# Mutating an antibody Fv against ribosomal protein uS10

The target is small ribosomal subunit protein uS10 from *Rhodopirellula baltica*.

Target sequence: MSTGPSEVIRIRMEAYDHAVLDQSARDIVDTVKATASIVHGPIPLPTRIERYTVLSSPFVNKKARQQYEIRTHKRLVDIVQASAKTIEALNKLSLPAGVDIKIKASAR

Starting Fv, with VH and VL each numbered sequentially: VH: QVQLVQSGAEVKKPGASVKVSCKAFGYTFTKYYIHWVRQAPGQGLEWVGWIRVNNGKTNYAQKFQGRVTMTRDTSISTAYMELSRLRSDDTAVYYCARSGMPFFILDIWGQGTMVTVSS VL: DIQMTQSPSSVSASVGDRVTIACRASESIGKLLNWYQQRPGKAPQLLIYAASLLKSGVPSRFSGSGSGTDFTLTINSLQPEDFATYYCQQSLRDELTFGGGTKLEIK

Backbone model:
């Protein structure tokens, strides 16, 4: 058996729009499956919520506050021992501008 | 065909800034990243940073953080790299190159732009 | 950062020789390793991507192998146009790193 350690490429995806994010994650998973590589995910991660309080009025009205939040949705896709064909196919995908993508190293 | 064409050579004094352009031909500019890679005379390749064309997001090597700005103008399919507070060890050929995502395979390179920093 | 170490830094060889150039990554990068050829006075050109795939138009005398941390570029039956500097580059991380280069010189 000529196997080394399992090589996992972890793709971390983030977007403000969860529908766009989920479609992009599906496109990646479908591409990996179409090139006969093993894929796990998409795995949802906790949504990052950033809340801001801004005073909307110069009046001494403690209830004159506005709260804004920014939600960042996150997904992981793991590709186990990605083939060269899978790498080539993934590199041809075009993802929407609102989807951020990073690769995380995994030694397992 | 598919190519990247860079602006001409520049001679600058220490402390100045330089802005190099990289015009894309023959492909959908917004689908790709543009990377900047430099090479000092007789030296190897050094990555400076990238810009994601479709949204303008950037990532710079730590060495250049605070001195480099990468931009693009999608209406003319052109990427730019501006390096400020130049010093003599910034003398190098600066290449632009494109890649897809998420794997940074630099499949098309510009011809390079020589930037010379001397008093 | 992932450091890429190339060896040797230079090699002298004759036309017709077989040459092997090594590249080692400081941590596993799977197959996300590219090779570039730079002829004197020219821009680098992509030679091999994904460790072993030849870019269109690259002669079959070039081959790449490896996975994880250890990679090789092999040139069978050197031709005059192959005398150049070769760079490896990892494509796993956002922050790209290149090997130091291997200069292939005519003996």
């Amino acid at each position: 058996m000529s196997t080394g350690p399992s090589e996992v490429i972890r793709i971390r995806m983030e977007a403000y729009d969860h529908a766009v994010l989920d479609q992009s994650a599906r496109d990646i998973v479908d591409t990996v499956k179409a090139t006969a590589s093993i894929v796990h995910g998409p795995i949802p991660l906790p949504t990052r919520i950033e809340r801001y309080t801004v005073l909307s009025s110069p009046f001494v009205n403690k209830k004159a506050r506005q709260q804004y939040e920014i939600r960042t949705h996150k997904r992981l896709v793991d590709i186990v021992q990605a083939s060269a064909k899978t790498i080539e196919a993934l590199n041809k995908l075009s993802l929407p501008a609102g989807v951020d993508i990073k690769i995380k190293a995994s030694a397992r | 065909q598919v190519q990247l064409v860079q602006s001409g050579a520049e001679v600058k004094k220490p402390g100045a800034s330089v802005k190099v352009s990289c015009k894309a031909f023959g492909y959908t500019f917004t689908k790709y990243y543009i990377h900047w890679v430099r090479q000092a005379p007789g030296q190897g390749l050094e990555w400076v940073g990238w810009i994601r064309v479709n949204n303008g997001k950037t990532n710079y090597a730590q060495k250049f953080q605070g001195r480099v700005t990468m931009t693009r103008d999608t209406s003319i399919s052109t990427a730019y790299m501006e390096l400020s507070r130049l010093r003599s060890d910034d003398t190098a050929v600066y290449y632009c190159a494109r890649s897809g995502m998420p794997f940074f395979i630099l499949d098309i390179w510009g011809q390079g732009t020589m930037v010379t920093v001397s008093s | 950062d992932i450091q890429m170490t190339q060896s040797p830094s230079s090699v002298s060889a004759s036309v017709g020789d077989r040459v092997t150039i090594a590249c080692r990554a400081s941590e596993s990068i799977g197959k996300l390793l590219n090779w570039y050829q730079q002829r004197p006075g020219k821009a680098p050109q992509l030679l091999i991507y994904a460790a072993s795939l030849l870019k269109s138009g690259v002669p079959s005398r070039f081959s790449g192998s490896g996975s994880g941390t250890d990679f090789t570029l092999t040139i069978n039956s050197l031709q005059p146009e192959d005398f150049a500097t070769y760079y490896c580059q990892q494509s796993l991380r956002d922050e790209l790193t290149f090997g130091g280069g291997t200069k292939l010189e005519i003996k």

Every structure here, and every gain, loss or lack of change, is a computational estimate rather than a measurement.

## Round 1: VL serine 91 to glycine

VL Ser91 makes no lasting contact with the target, so does removing its side chain matter? The mutation is predicted to be neutral, and the starting design remains the incumbent. Glycine does not engage the target either.

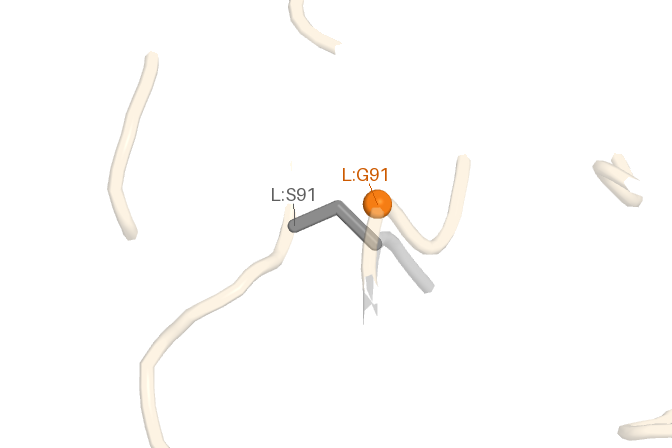
VL serine 91 to glycine, with the old side chain gray and the new orange; target residues, blue elsewhere, are too distant to appear. Here and below, any dashes link polar atoms that lie close in one sampled model; the discussion ignores those that don't recur across predictions.

## Round 2: VL lysine 31 to leucine and serine 91 to glycine

What if that glycine comes with leucine in place of VL Lys31, which only grazes target Ala82 and Ile87? Predicted binding hardly changes, and neither is kept. The leucine meets target Thr3 and Ile87, while contacts elsewhere come and go.

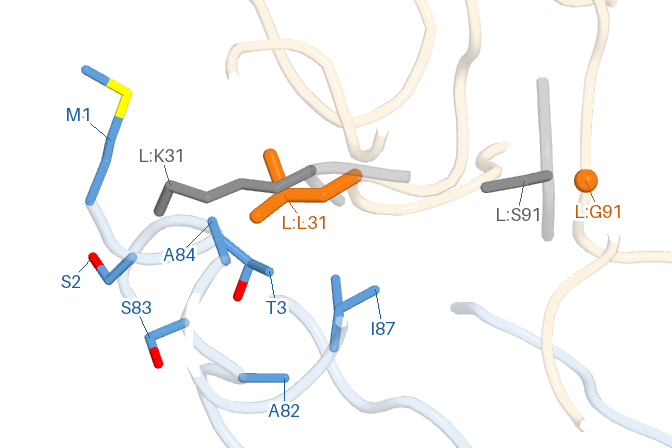
VL lysine 31 to leucine and serine 91 to glycine, with target Thr3, Ala82 and Ile87.

## Round 3: VH arginine 52 to isoleucine; VL lysine 31 to arginine and leucine 92 to isoleucine

VH Arg52 hydrogen-bonds to the target backbone at Leu95, Pro96 and Val99 and forms a salt bridge with Asp100. VL Lys31 makes only glancing contact, and VL Leu92 rests on target Ala105. What does replacing all three do?

It is predicted to weaken binding greatly, so the incumbent stays. VL Arg31 reaches target Glu7 and VL Ile92 adds target Lys104, but VH Ile52 loses contact. Its inability to supply arginine's polar bonds is the likely cause.

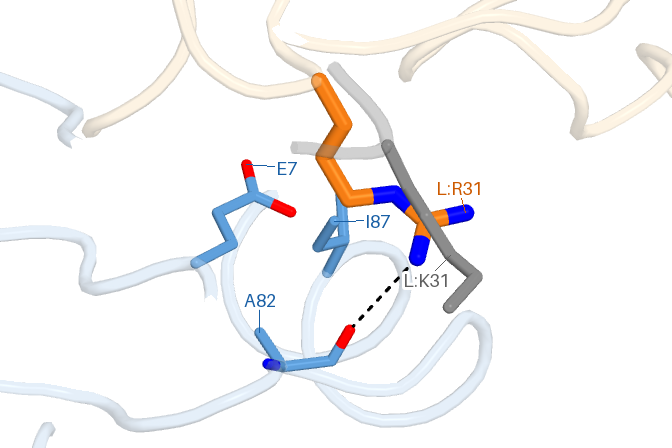
VL lysine 31 to arginine, with target Glu7, Ala82 and Ile87.

## Round 4: VH arginine 52 to methionine and phenylalanine 103 to tryptophan

VH Phe103 lies against target Ile9, Ile87, Leu90, Asn91 and Ile103. How does a larger ring fare, with methionine in VH Arg52's polar site?

The pair is computed to be strongly unfavorable and is dropped. Methionine only brushes target Val99 and Asp100, while tryptophan shifts to target Ile101, Lys102 and Ile103. Either change could contribute.

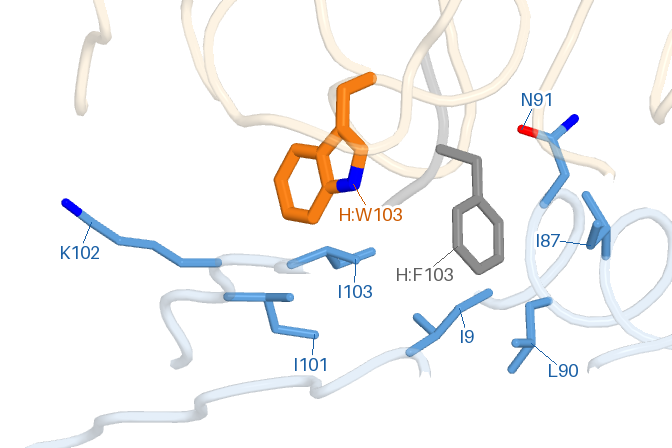
VH phenylalanine 103 to tryptophan, with target Ile87, Leu90, Ile101 and Ile103.

## Round 5: VH methionine 101 to valine and phenylalanine 103 to leucine; VL tyrosine 49 to histidine

VH Met101 touches target Leu95, VH Phe103 covers its hydrophobic patch, and framework VL Tyr49 hydrogen-bonds to target Glu88. What happens when all three shrink?

The set is predicted to be deleterious, and the incumbent holds. Valine still touches Leu95, but leucine misses target Ile9 and Ile103, and histidine meets Glu88 without the hydrogen bond. Both losses plausibly matter.

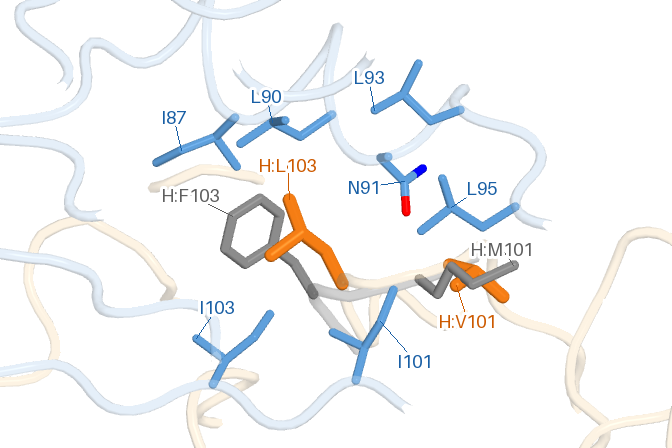
VH phenylalanine 103 to leucine and methionine 101 to valine, with target Ile87, Leu90, Asn91 and Leu95.

## Round 6: VL leucine 32 to phenylalanine

VL Leu32 sits against target Ile9 and Ile87; does a ring suit that spot? The computed effect is neutral, so leucine stays. Phenylalanine adds target Ala82, but VH Pro102 slips off target Leu90 and Ile101, perhaps cancelling the gain.

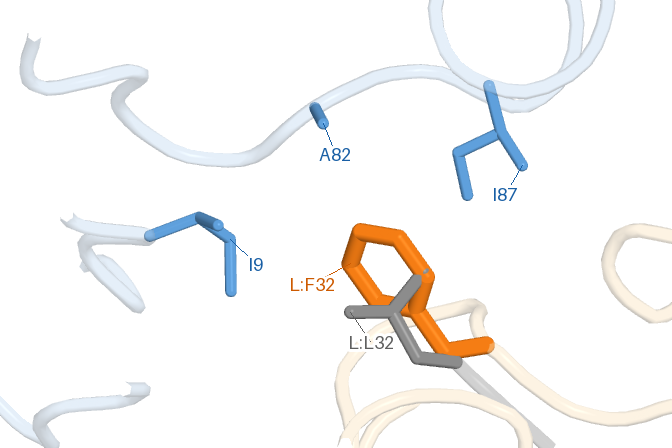
VL leucine 32 to phenylalanine, with target Ile9, Ala82 and Ile87.

## Round 7: VH lysine 57 to asparagine; VL leucine 92 to methionine

What follows from changing VH Lys57, salt-bridged to target Asp100, and VL Leu92, beside target Ala105? Predicted binding stays level, and neither mutation is adopted. Methionine adds target Ile9, and asparagine hydrogen-bonds to Asp100, suggesting that this second salt bridge is replaceable.

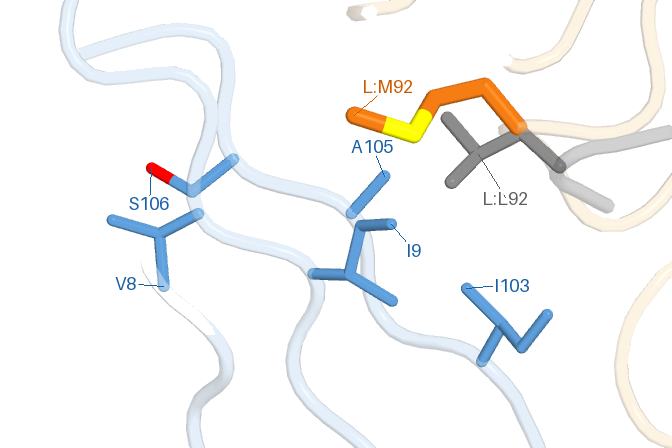
VL leucine 92 to methionine, with target Ile9 and Ala105.

## Round 8: VL glycine 30 to valine

VL Gly30, in CDR-L1, scarcely reaches target Glu7. What does a side chain do here?

Valine is predicted to strengthen binding slightly, giving a new incumbent. It settles against target Glu7, Ile9 and Ala105, probably covering strand surface that glycine leaves exposed.

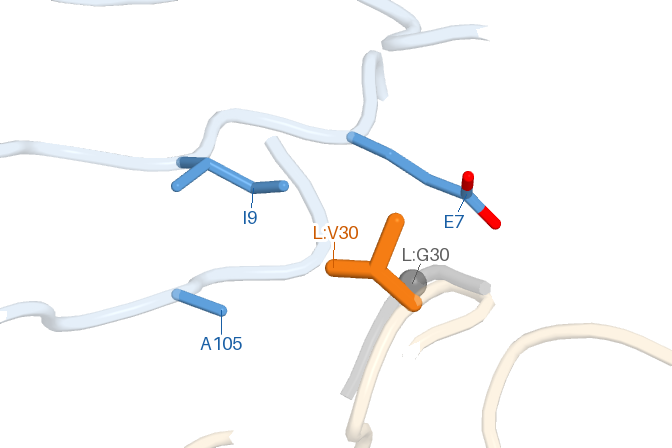
VL glycine 30 to valine, with target Glu7, Ile9 and Ala105.

## Round 9: VL leucine 92 to glutamine

VL Leu92 now lies along target Ile103, Lys104 and Ala105. How does a polar replacement compare?

It is predicted to be neutral and is not kept. Glutamine gives up Ile103 but hydrogen-bonds to the Ala105 backbone, apparently an even trade.

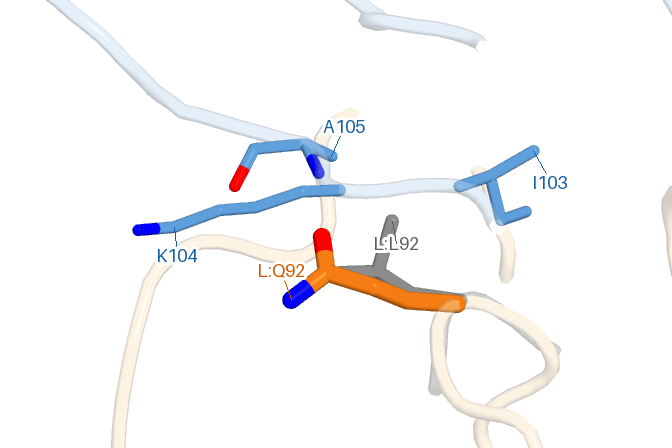
VL leucine 92 to glutamine, with target Ile103, Lys104 and Ala105.

## Round 10: VH methionine 101 to leucine; VL valine 30 to asparagine and leucine 53 to tyrosine

VH Met101 touches target Leu95 and Ile101, VL Val30 covers the target's strands, and VL Leu53 meets target Ala84. Where does changing all three lead?

Computed binding is about the same, leaving the incumbent in place. Leucine preserves methionine's contacts, and tyrosine adds target Ser83. Asparagine leaves target Ile9 and Ala105 but hydrogen-bonds to Ser106 and the Val8 backbone, which may compensate.

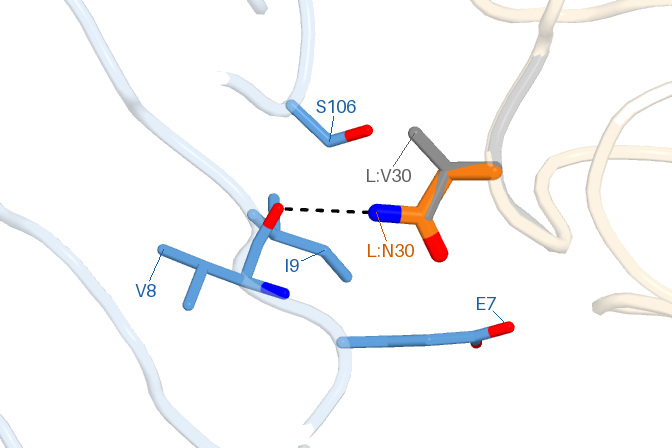
VL valine 30 to asparagine, the old binder overlaid on the new pose, with target Glu7, Val8, Ile9 and Ser106.

## Round 11: VH phenylalanine 103 to tyrosine

Does a hydroxyl matter on VH Phe103, amid target Ile9, Ile87, Leu90 and Ile103? The prediction is neutral, and phenylalanine stays. Tyrosine loses a backbone hydrogen bond to target Asn91 but keeps those hydrophobic neighbors, suggesting that the ring's fit matters more.

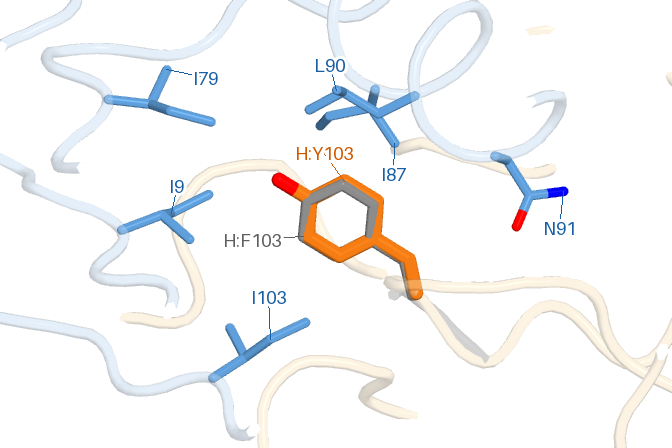
VH phenylalanine 103 to tyrosine, with target Ile9, Ile87, Leu90 and Ile103.

## Round 12: VH lysine 31 to asparagine, arginine 52 to valine and asparagine 55 to tryptophan

VH Lys31 contacts target Lys92 and Ser94, while VH Arg52 and Asn55 hydrogen-bond to the target loop around Ala97. What comes of replacing them?

The combination is computed to be unfavorable and is discarded. The new asparagine bonds to Ser94, tryptophan leans on target Ala97 and Gly98 without a hydrogen bond, and valine finds no stable partner. Losing arginine is again the likeliest cost.

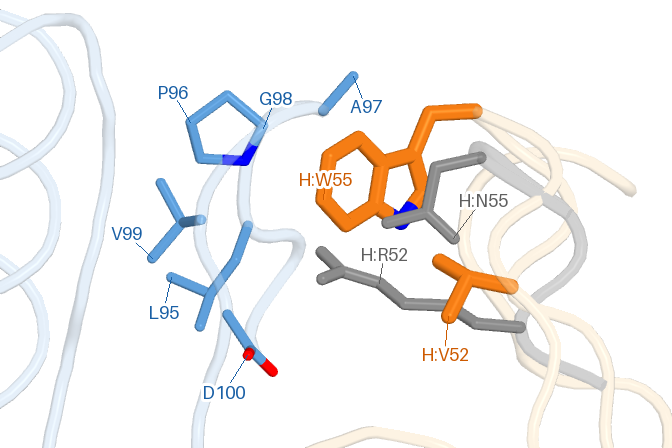
VH arginine 52 to valine and asparagine 55 to tryptophan, with target Leu95 through Asp100.

## Round 13: VH methionine 101 to glutamine; VL lysine 31 to leucine

VH Met101 rests on target Leu95 and Ile101, and VL Lys31 skims target Glu7, Ala82 and Ile87. What if the first turns polar and the second hydrophobic?

The pair is predicted to be beneficial, and both enter the incumbent. Glutamine retains Leu95, while leucine nestles against target Ala82, Ser83, Ala84 and Ile87. That packing may help, but the same leucine belongs to a neutral pair in round 2, so neither mutation earns sole credit.

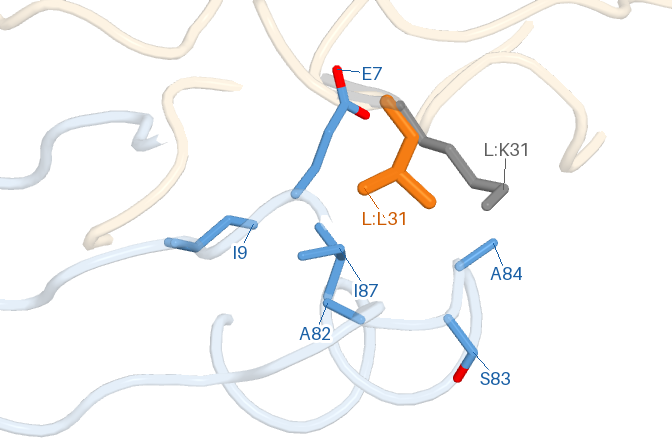
VL lysine 31 to leucine, with target Ala82, Ser83, Ala84 and Ile87.

## Round 14: VH arginine 52 to isoleucine; VL valine 30 to aspartate and alanine 50 to methionine

VH Arg52 holds the target loop, VL Val30 meets target Glu7, Ile9 and Ala105, and VL Ala50 abuts target Ala84 and Ile87. How does the complex respond to these mutations?

They are predicted to weaken binding sharply, and none is kept. The pose shifts: isoleucine hardly reaches target Asp100, aspartate bonds to the Ala105 backbone, and methionine lands on target Thr3 and Ile9. Lost arginine bonds probably contribute, perhaps alongside crowding at the target helix.

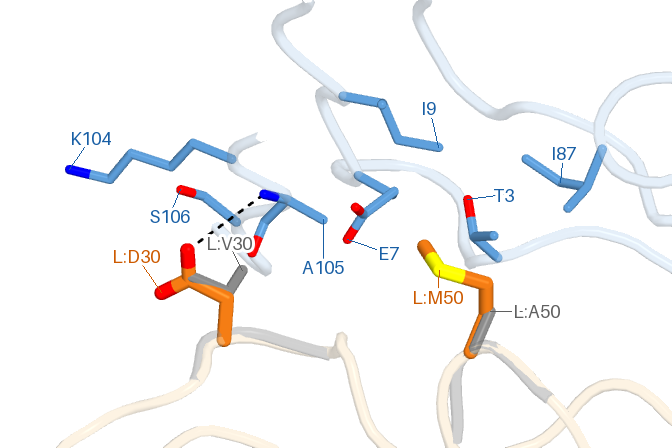
VL valine 30 to aspartate and alanine 50 to methionine, the old binder overlaid on the new pose, with target Thr3, Ile9, Ala105 and Ser106.

## Round 15: VL leucine 53 to methionine

VL Leu53 now touches target Ala84 and Glu88; does a more flexible chain change anything? Methionine is predicted to be neutral, so leucine remains. It contacts only Ala84, hinting at a tolerant position.

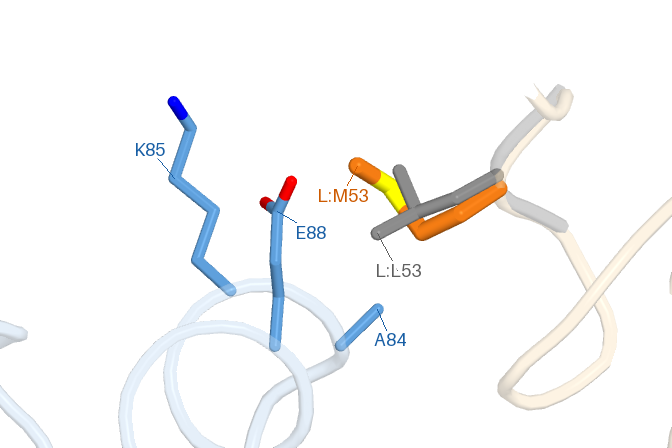
VL leucine 53 to methionine, with target Ala84, Lys85 and Glu88.

## Round 16: VH lysine 31 to asparagine and proline 102 to isoleucine; VL arginine 93 to glutamine

In the incumbent, VH Lys31 grazes target Ser94, VH Pro102 touches target Ile103, and VL Arg93 has no steady target partner. What do their replacements bring?

Together they are computed to be slightly favorable, and all are kept. Asparagine hydrogen-bonds to Ser94, glutamine stays unengaged, and isoleucine reaches target Ile28, Leu90, Leu93 and Ile101. Its hydrophobic packing may explain the gain, though it is never tested alone and VH Phe103 loses some contacts.

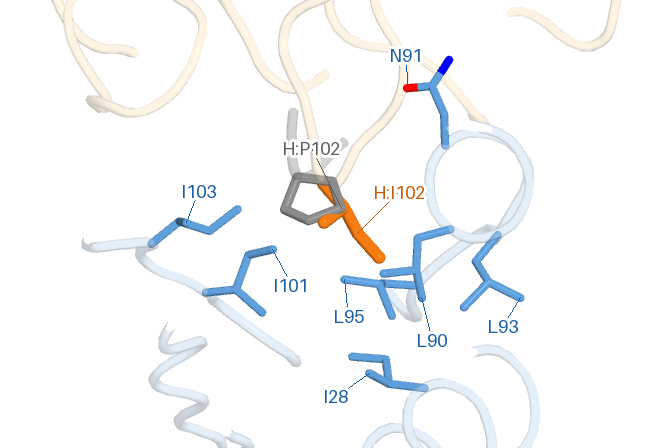
VH proline 102 to isoleucine, with target Ile28, Leu90, Leu93 and Ile101.

## The accumulated mutations

The best design carries VH lysine 31 to asparagine, methionine 101 to glutamine and proline 102 to isoleucine, plus VL glycine 30 to valine, lysine 31 to leucine and arginine 93 to glutamine. Together they are predicted to strengthen binding greatly over the start, with a confidently modelled interface.

Final sequence: VH: QVQLVQSGAEVKKPGASVKVSCKAFGYTFTNYYIHWVRQAPGQGLEWVGWIRVNNGKTNYAQKFQGRVTMTRDTSISTAYMELSRLRSDDTAVYYCARSGQIFFILDIWGQGTMVTVSS VL: DIQMTQSPSSVSASVGDRVTIACRASESIVLLLNWYQQRPGKAPQLLIYAASLLKSGVPSRFSGSGSGTDFTLTINSLQPEDFATYYCQQSLQDELTFGGGTKLEIK

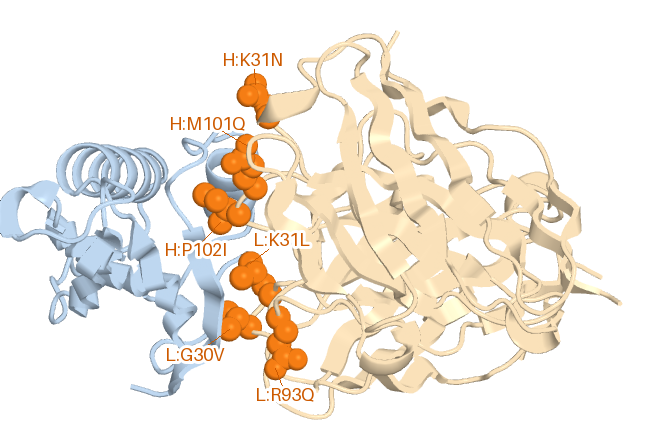
The final complex, with the target pale blue, the binder pale orange and the mutated side chains as orange spheres.

What, then, does this target want? The predictions favor arginine at VH 52, bonding to the target's Leu95–Val99 backbone and Asp100, supported by VH Asn54 and Asn55. They also favor hydrophobic cover for the target's helix and strands: phenylalanine or tyrosine at VH 103, valine at VL 30 and, less certainly, leucine at VL 31 and isoleucine at VH 102. VL 32, 53 and 92 appear more forgiving.

Above all, they argue against hydrophobic replacements for VH Arg52, since every design carrying one is predicted to bind more weakly, although other mutations always accompany it. Tryptophan or leucine at VH 103, histidine at VL 49, aspartate at VL 30 and methionine at VL 50 also warrant caution, having appeared only in combinations computed to be unfavorable.